The target is the flagellar hook-length control protein FliK from an unclassified Geomicrobium, or possibly a single domain of it.

Target sequence: MLNYAFSVPRAGTITSISAYFSVTAALSLIGSSVTVNAQLFSSSTPNNTFTAIPGASVNLPPLTGVISLGQTLNNIVSGLSIPVTPQTRLLLVLSATSSGISLANVVEGYASAGISIS

The site consists mostly of beta strands, with a few loop residues nearby, and presents both nonpolar and polar side chains. The binder is a 65-residue miniprotein that meets it mainly through its first and fifth strands.

Starting binder sequence: GRRRRVEVELDGRRFVFDAPIPDDPNRSVVAVAIRPRAPGEPPEEVRAAFHFDANGRPTEIRFLN

This is the structural model for those sequences.
């Protein structure tokens, strides 16, 4: 999965996160589901330690059954009020969580995400 | 034990970690991402310490090298 780190150039408030995922390898899920999560992390010092920002995440719709090459998912979360300082480093981290019978599933794909800072 | 694949991109380089999730969510684990390089060169190794919550989601990532 693809994530971004960038340095915030001015003070602001994060208000929304959008995420997109496109499957690059077919997979069949038997009796289980996979949820891709995009979670925003920050380093306010800044340094190389990134901590998850509580509430700054979005789940994509769960993947179940036969998953086709090129299948796409998207979602957005709005109404966030997360202050950031200048030079805070932001990192968007994607991970996949399985539920159901099998928890050892791997989903590969391209990801993109965006945030709104006001 | 549970394992989590975590992908990050930092400074234009993509790192994929496959980290074991400790049973205790207050413990950290160090995982190594191996990024391929040109043929004939050794792969790049990047180490990071991870904390995970009870649901197996990463909550802190510290790049060590």
């Amino acid at each position: 999965m693809l994530n971004y780190a960038f340095s915030v150039p001015r003070a602001g408030t994060i208000t929304s996160i959008s995420a997109y995922f496109s499957v690059t390898a077919a997979l069949s899920l038997i009796g289980s589901s996979v949820t891709v999560n995009a979670q925003l992390f920050s380093s306010s010092t800044p340094n190389n330690t990134f901590t998850a920002i509580p509430g700054a995440s979005v789940n994509l719709p769960p993947l179940t059954g036969v998953i086709s090459l090129g299948q796409t998912l998207n979602n957005i979360v709005s109404g966030l009020s997360i202050p950031v300082t200048p030079q805070t480093r932001l990192l968007l981290v994607l991970s996949a969580t399985s539920s159901g019978i099998s928890l050892a599933n791997v989903v590969e794909g391209y990801a993109s995400a965006g945030i709104s800072i006001s | 034990g549970r394992r989590r694949r975590v992908e990050v991109e930092l400074d234009g380089r993509r790192f994929v970690f496959d980290a074991p999730i400790p049973d205790d969510p207050n413990r950290s684990v160090v995982a190594v991402a191996i990024r391929p390089r040109a043929p004939g060169e050794p792969p790049e190794e990047v180490r990071a310490a991870f904390h995970f919550d009870a649901n197996g989601r990463p909550t802190e990532i510290r790049f060590l090298n």

Structures and outcomes alike are computed, not measured: every verdict on binding reflects the score that a structure predictor gives the interface. Each design adds mutations to the baseline, the best design up to that point.

Q: In the binder's fifth strand, Thr59 shares a backbone hydrogen bond with target Ala52, while Ile61 shares one with target Phe50 and rests against Phe41 and Val93. What does T59F+I61G do?

A: It is predicted to impair binding severely, and no reliable bound arrangement emerges. Glycine removes a hydrophobic side chain and tends to loosen strands, which could explain the loss, but the bulky Phe59 may share the blame.

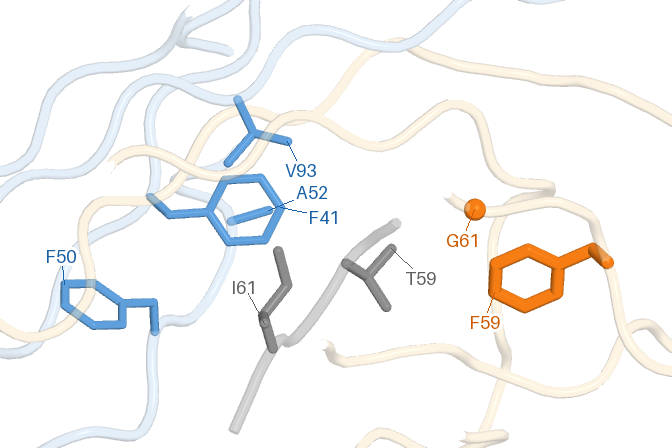
T59F+I61G is laid onto the earlier design's pose, with old side chains gray, new ones orange, and target Phe41, Phe50, Ala52 and Val93 blue. Dashes in these pictures mark polar contacts in a single prediction; the description keeps to bonds found in a majority of the models.

Q: Binder Leu10, in the first strand, only grazes target Ala5 and Arg89, whereas Ile61 sits on target Phe41 and Val93. How does L10V+I61T fare?

A: This design is far inferior by the score and cannot be placed confidently on the target. Threonine keeps isoleucine's branched shape but brings a hydroxyl to a nonpolar surface. That is a plausible cause, although L10V is not tested separately.

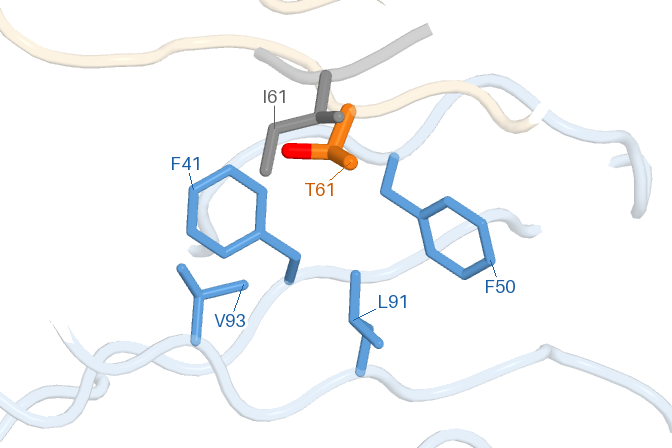
I61T is superimposed on the earlier pose beside target Phe41, Phe50, Leu91 and Val93.

Q: Further along the fifth strand, binder Phe63 lies against target Phe50 and Leu91 and pairs its backbone with Asn48. What follows from F63N?

A: The mutation is predicted to impair binding greatly, leaving no dependable pose. A small polar amide probably cannot replace the aromatic ring that covers two hydrophobic target side chains.

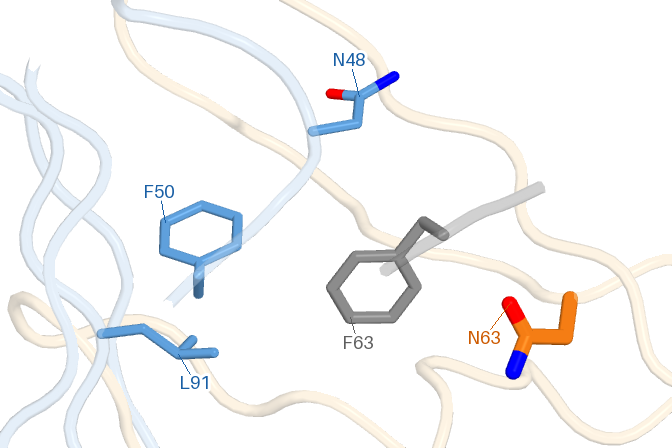
F63N is overlaid on the earlier pose with target Asn48, Phe50 and Leu91.

Q: Val8, in the binder's first strand, contacts target Val93. What is the effect of V8N?

A: By the score the design is inferior, and its position on the target becomes uncertain. Asparagine is more polar than valine and less suited to strands, so it may weaken both the contact and the strand presenting it.

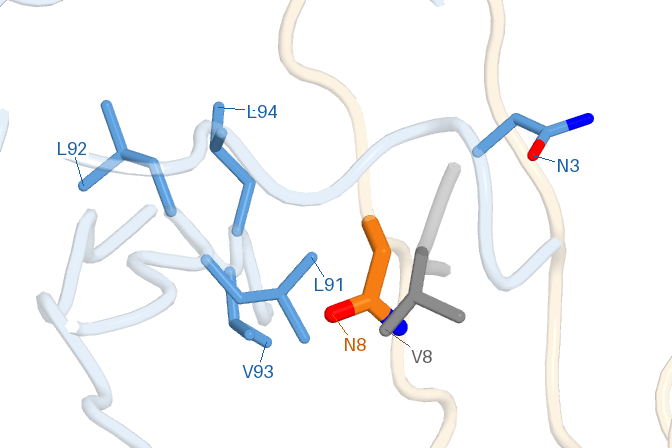
V8N is shown with target Asn3, Leu91, Leu92, Val93 and Leu94.

Q: Serine is small and carries a hydroxyl. What happens when F63S puts it in place of the binder ring that meets target Phe50 and Leu91?

A: F63S is predicted to impair binding sharply, again without a trustworthy pose. Two different small polar residues now give the same result, suggesting that this spot needs hydrophobic bulk. The starting design remains the baseline.

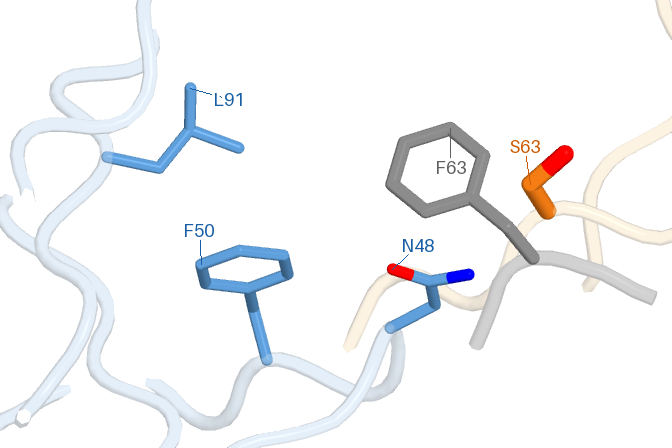
F63S appears beside target Asn48, Phe50 and Leu91.

Q: Binder Glu7, in the first strand, has only marginal contact with target Leu2, Val93 and Leu94. How does E7Q compare?

A: It is predicted to improve binding and is carried forward. Gln7 makes a backbone hydrogen bond with target Leu94, and binder Leu10 gains contact with target Tyr4. Glutamine has nearly the shape of glutamate without the charge, which may let the strand settle closer to these nonpolar residues.

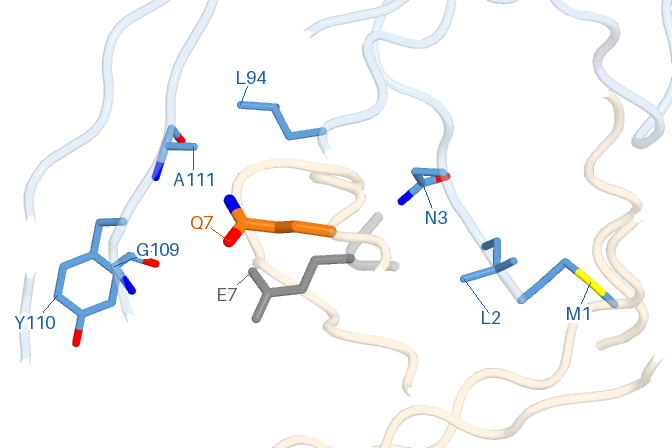
E7Q is drawn among target residues including Leu2, Leu94, Tyr110 and Ala111.

Q: In this baseline, Glu9 of the binder's first strand skims target Leu91, Leu92 and Ala111. What comes of E9Y?

A: The two designs are about level by the score, so Glu9 stays. Tyr9 lies against target Leu94 and Ala111, but binder Arg14 loses its contact with target Tyr110. The gain and the loss may offset each other.

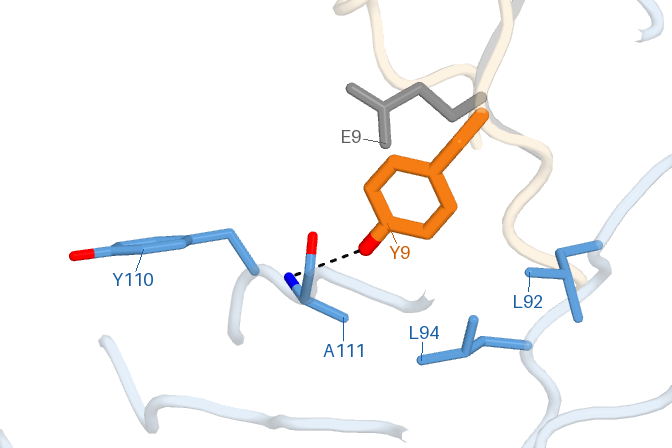
E9Y is shown with target Leu92, Leu94, Tyr110 and Ala111.

Q: Arg57, in a binder loop, leans on target Asn37. What does the charge reversal R57E do?

A: It is predicted to impair binding. Glu57 leaves target Asn37 and merely brushes Ser95 and Thr97, although binder Leu10 and Phe15 gain contacts with target Asn3 and Leu2, respectively. Arginine's reach or its hydrogen-bond donors probably suit this polar patch better.

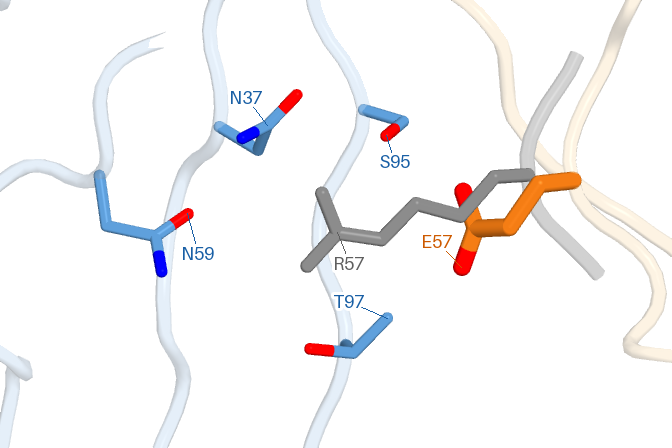
R57E appears with target Asn37, Asn59, Ser95 and Thr97.

Q: Binder Gln7 pairs its backbone with target Leu94, and Ile61 spans target Phe41 and Val93. Where does Q7E+I61V rank?

A: It is far inferior by the score. Both positions keep their backbone hydrogen bonds, but Val61, one carbon smaller, touches Phe41 without reaching Val93. Restoring Glu7 also undoes an earlier gain, so the returning charge and the thinner packing may both contribute.

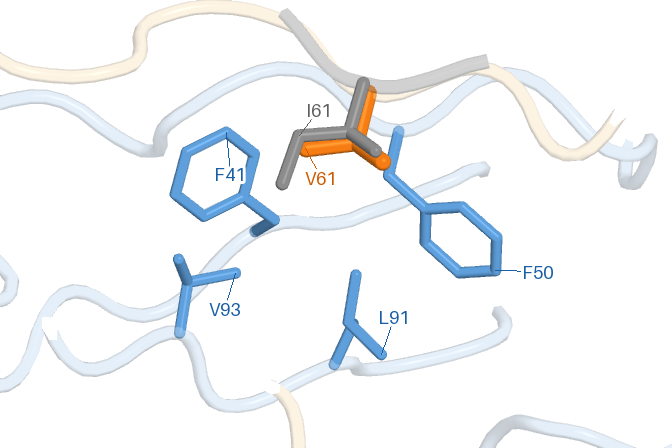
I61V is drawn against target Phe41, Phe50, Leu91 and Val93.

Q: Arg4, in the binder's first strand, hydrogen-bonds to the backbone of target Ala96 and touches Thr97. Binder Asn55, in a loop, has no consistent target contact. What results from R4I+N55D?

A: The pair is predicted to improve binding, and both mutations join the baseline. Ile4 rests on target Ser95 and Thr97, binder Arg5 gains a backbone hydrogen bond with target Ala96, and binder Arg57 hydrogen-bonds to target Asn59. A compact, strand-favoring residue may fit position 4 better, though an indirect effect of Asp55 cannot be excluded.

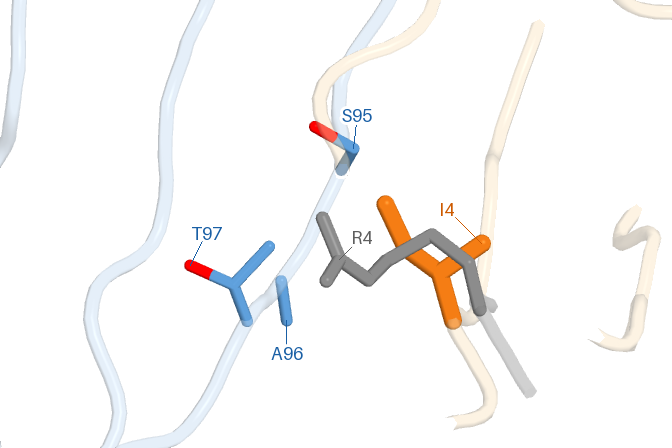
R4I is shown beside target Ser95, Ala96 and Thr97.

Q: Binder Leu10 now lightly touches target Leu2 and Leu91, while Phe63 still covers target Phe50 and Leu91. How does L10F+F63Y turn out?

A: The design is predicted to impair binding heavily, despite making more contacts. Phe10 meets target Tyr4, Ala5 and Phe6. Tyr63 keeps its predecessor's partners, adds target Asn3 and Tyr4, and hydrogen-bonds to the Tyr4 backbone. Binder Arg13, Phe15 and Glu44 also engage the target's N-terminal segment. These contacts do not explain the loss, and neither mutation can be singled out.

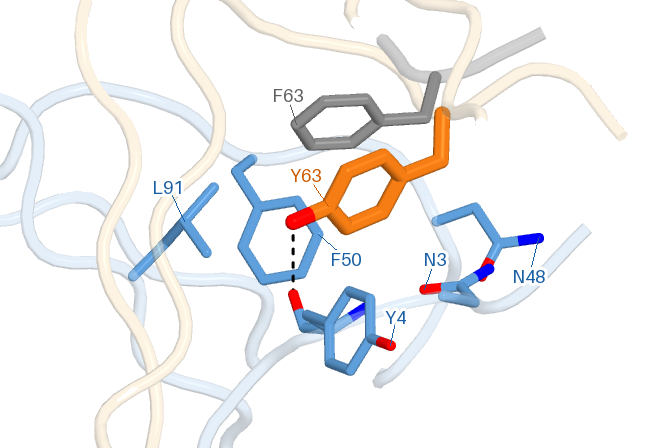
F63Y appears with target Asn3, Tyr4, Asn48, Phe50 and Leu91.

Q: Binder Ile4 sits against target Ser95 and Thr97, and Asn26, in a binder loop, has no stable partner on the target. What about I4T+N26S?

A: This design is superior by the score and becomes the baseline. Thr4 hydrogen-bonds to the backbone of target Ala96, while binder Arg5 loses its bond there. Binder Gln7 gains packing with target Ala111, as does Arg57 with target Thr97. Threonine may combine isoleucine's branching with the hydrogen bonding that arginine offered, but Ser26 could also play a part.

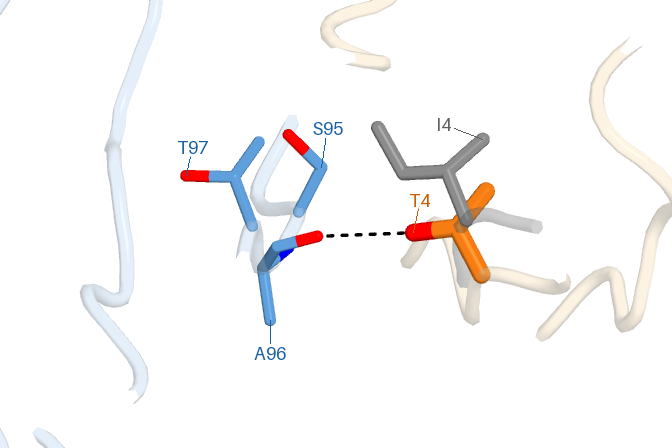
I4T is drawn with target Ser95, Ala96 and Thr97.

Q: Binder Gln7 now hydrogen-bonds to the backbones of target Leu94 and Ala111. Binder Arg57 touches target Asn37 and Thr97 and hydrogen-bonds to Asn59. What does Q7K+R57K do?

A: By the score it is greatly inferior. Lys7 keeps the Leu94 bond and lies against that residue, but trades Ala111 for a bond to the backbone of target Gly109. Lys57 only grazes Asn37 and Asn59. Position 7 may prefer a neutral residue, and lysine may be a poor substitute for arginine's broad guanidinium group, though the two effects are not separated.

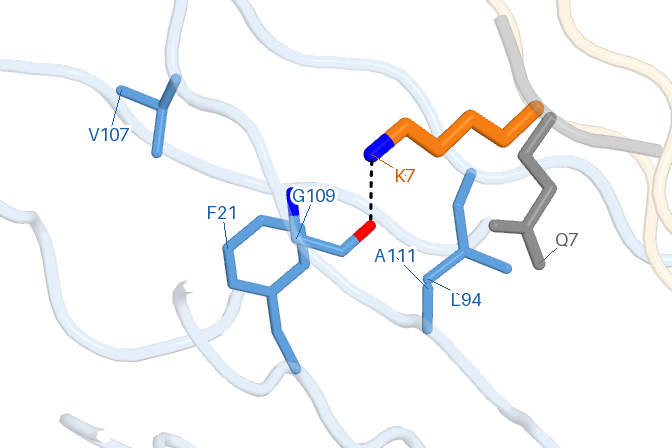
Q7K is shown among target Phe21, Leu94, Val107, Gly109 and Ala111.

Q: Binder Val8 contacts target Leu91 and Val93, while Ala31, in the binder's third strand, makes no lasting target contact. How does V8L+A31V compare?

A: Predicted binding is essentially unchanged, and the baseline stands. Leu8 keeps Leu91 but loses Val93, and binder Gln7 loses its contacts with target Ala111. Those particular contacts appear dispensable here, or are offset by something less visible.

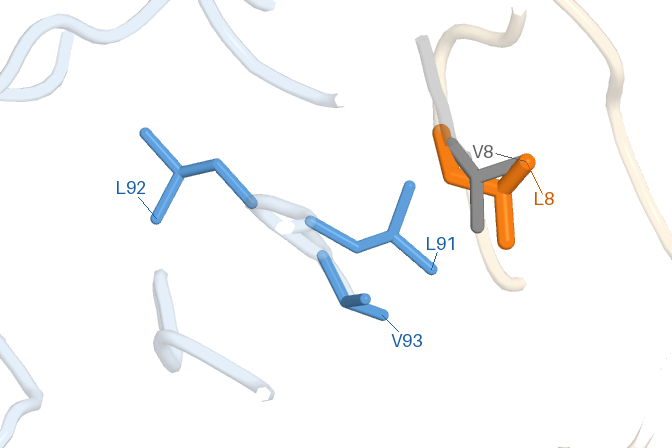
V8L appears beside target Leu91, Leu92 and Val93.

Q: V8L+H51T again replaces the binder valine that meets target Leu91 and Val93, this time along with fourth-strand His51, which has no regular target contact. What is the outcome?

A: The score shows no clear difference, so neither mutation is kept. Leu8 touches both Leu91 and Val93, and binder Arg5 regains its backbone bond with target Ala96. Binder Pro58 and Arg62 lose target Phe41 and Thr49, respectively. Taken with V8N, the leucine designs suggest that hydrophobic character matters more than exact size at position 8.

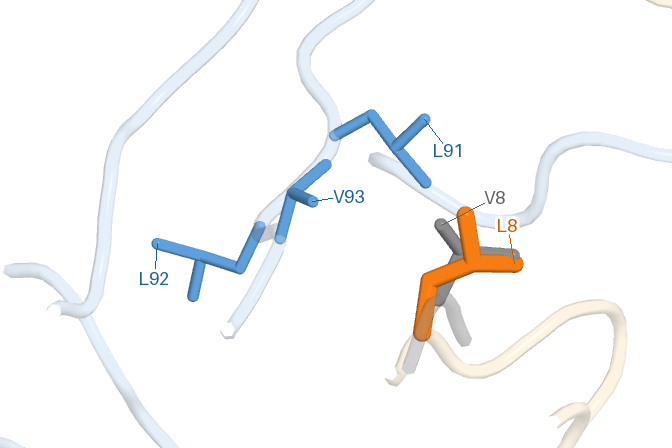
V8L is drawn with target Leu91, Leu92 and Val93.

Q: In the binder's first strand, Arg5 brushes target Leu94, Ser95, Ala96 and Glu108, and Glu9 skims target Leu91 and Leu92. What follows from R5Y+E9R?

A: Together they are predicted to impair binding substantially. Tyr5 pairs its backbone with target Ala96 and touches Val106, binder Arg2 reaches target Leu103, and Arg9 makes only faint contacts. Binder Gln7 loses target Ala111, and Arg57 loses target Thr97. Those losses or the rearranged charges may matter, but the Ala111 contacts also vanish harmlessly in V8L+A31V, so the cause is unclear.

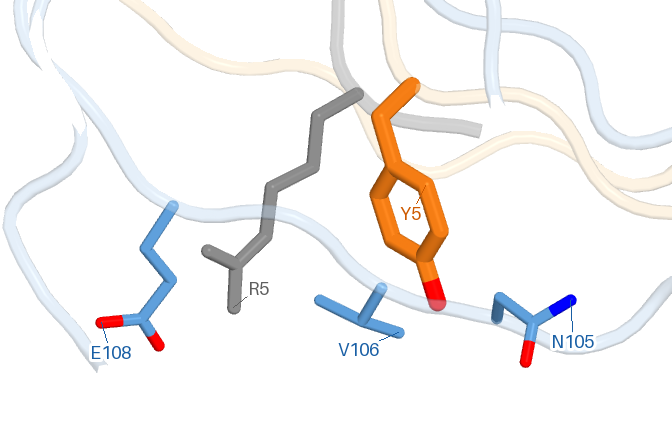
R5Y is shown near target Asn105, Val106 and Glu108.

Q: Binder Glu9 lies at the fringe of target Leu91 and Leu92, and Phe63 rests on target Phe50 and Leu91. How does E9Y+F63S fare?

A: It is far inferior by the score. Tyr9 hydrogen-bonds with target Leu92 and Ala111 and lies on Leu94, and binder Phe15 and Glu44 reach target Tyr4, while Gln7 and Arg57 shed some contacts. Ser63 keeps the Asn48 backbone bond and engages target Leu2, but abandons Phe50 and Leu91. Since E9Y alone is neutral and F63S alone is very damaging on earlier baselines, the missing ring is the likelier cause.

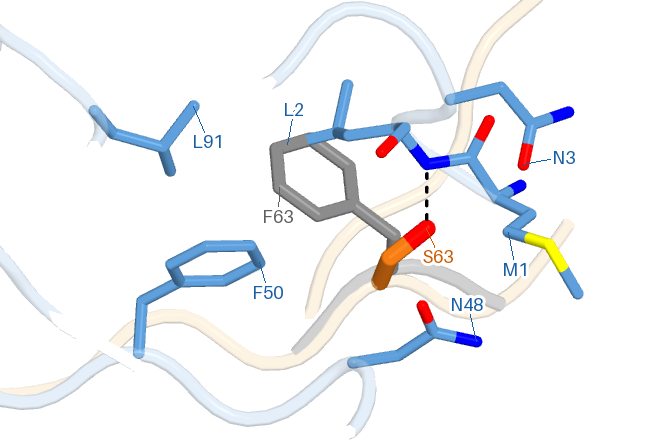
F63S appears with target residues including Leu2, Asn48, Phe50 and Leu91.

The best design overall is the one produced by I4T+N26S. It differs from the start by R4T+E7Q+N26S+N55D, is far superior to it by the score, and has a confidently predicted interface.

Final binder sequence: GRRTRVQVELDGRRFVFDAPIPDDPSRSVVAVAIRPRAPGEPPEEVRAAFHFDADGRPTEIRFLN

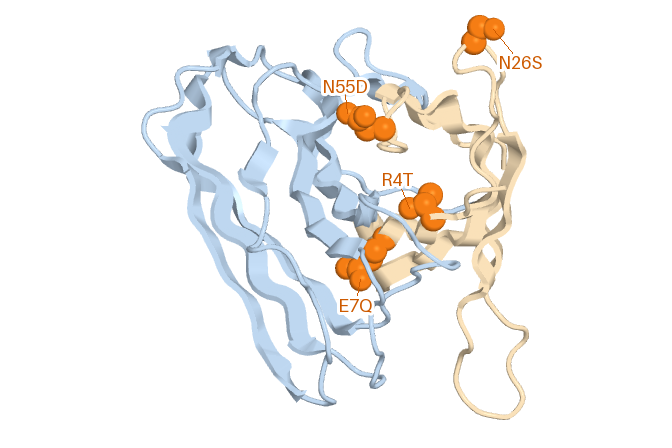
The whole final complex is shown with the target pale blue, the binder pale orange, and side chains that differ from the start as orange spheres.

The predictions favor a binder whose fifth strand forms backbone hydrogen bonds with target Asn48, Phe50 and Ala52, and whose first strand does so with Leu94. They also favor hydrophobic cover for target Phe41, Phe50, Leu91 and Val93, supplied by isoleucine at binder position 61, phenylalanine at 63, and valine or leucine at 8. Around that core, they prefer neutral glutamine at 7, arginine at 57 and probably threonine at 4, though the evidence for positions 4 and 61 comes only from paired mutations.

The changes to avoid, by the same predictions, are small polar residues at 8 or 63, glutamate at 7 or 57, and probably any shrinking of Ile61. Extra contacts, particularly with the target's N-terminal segment, are no assurance of better predicted binding and do not appear to make up for lost hydrophobic packing.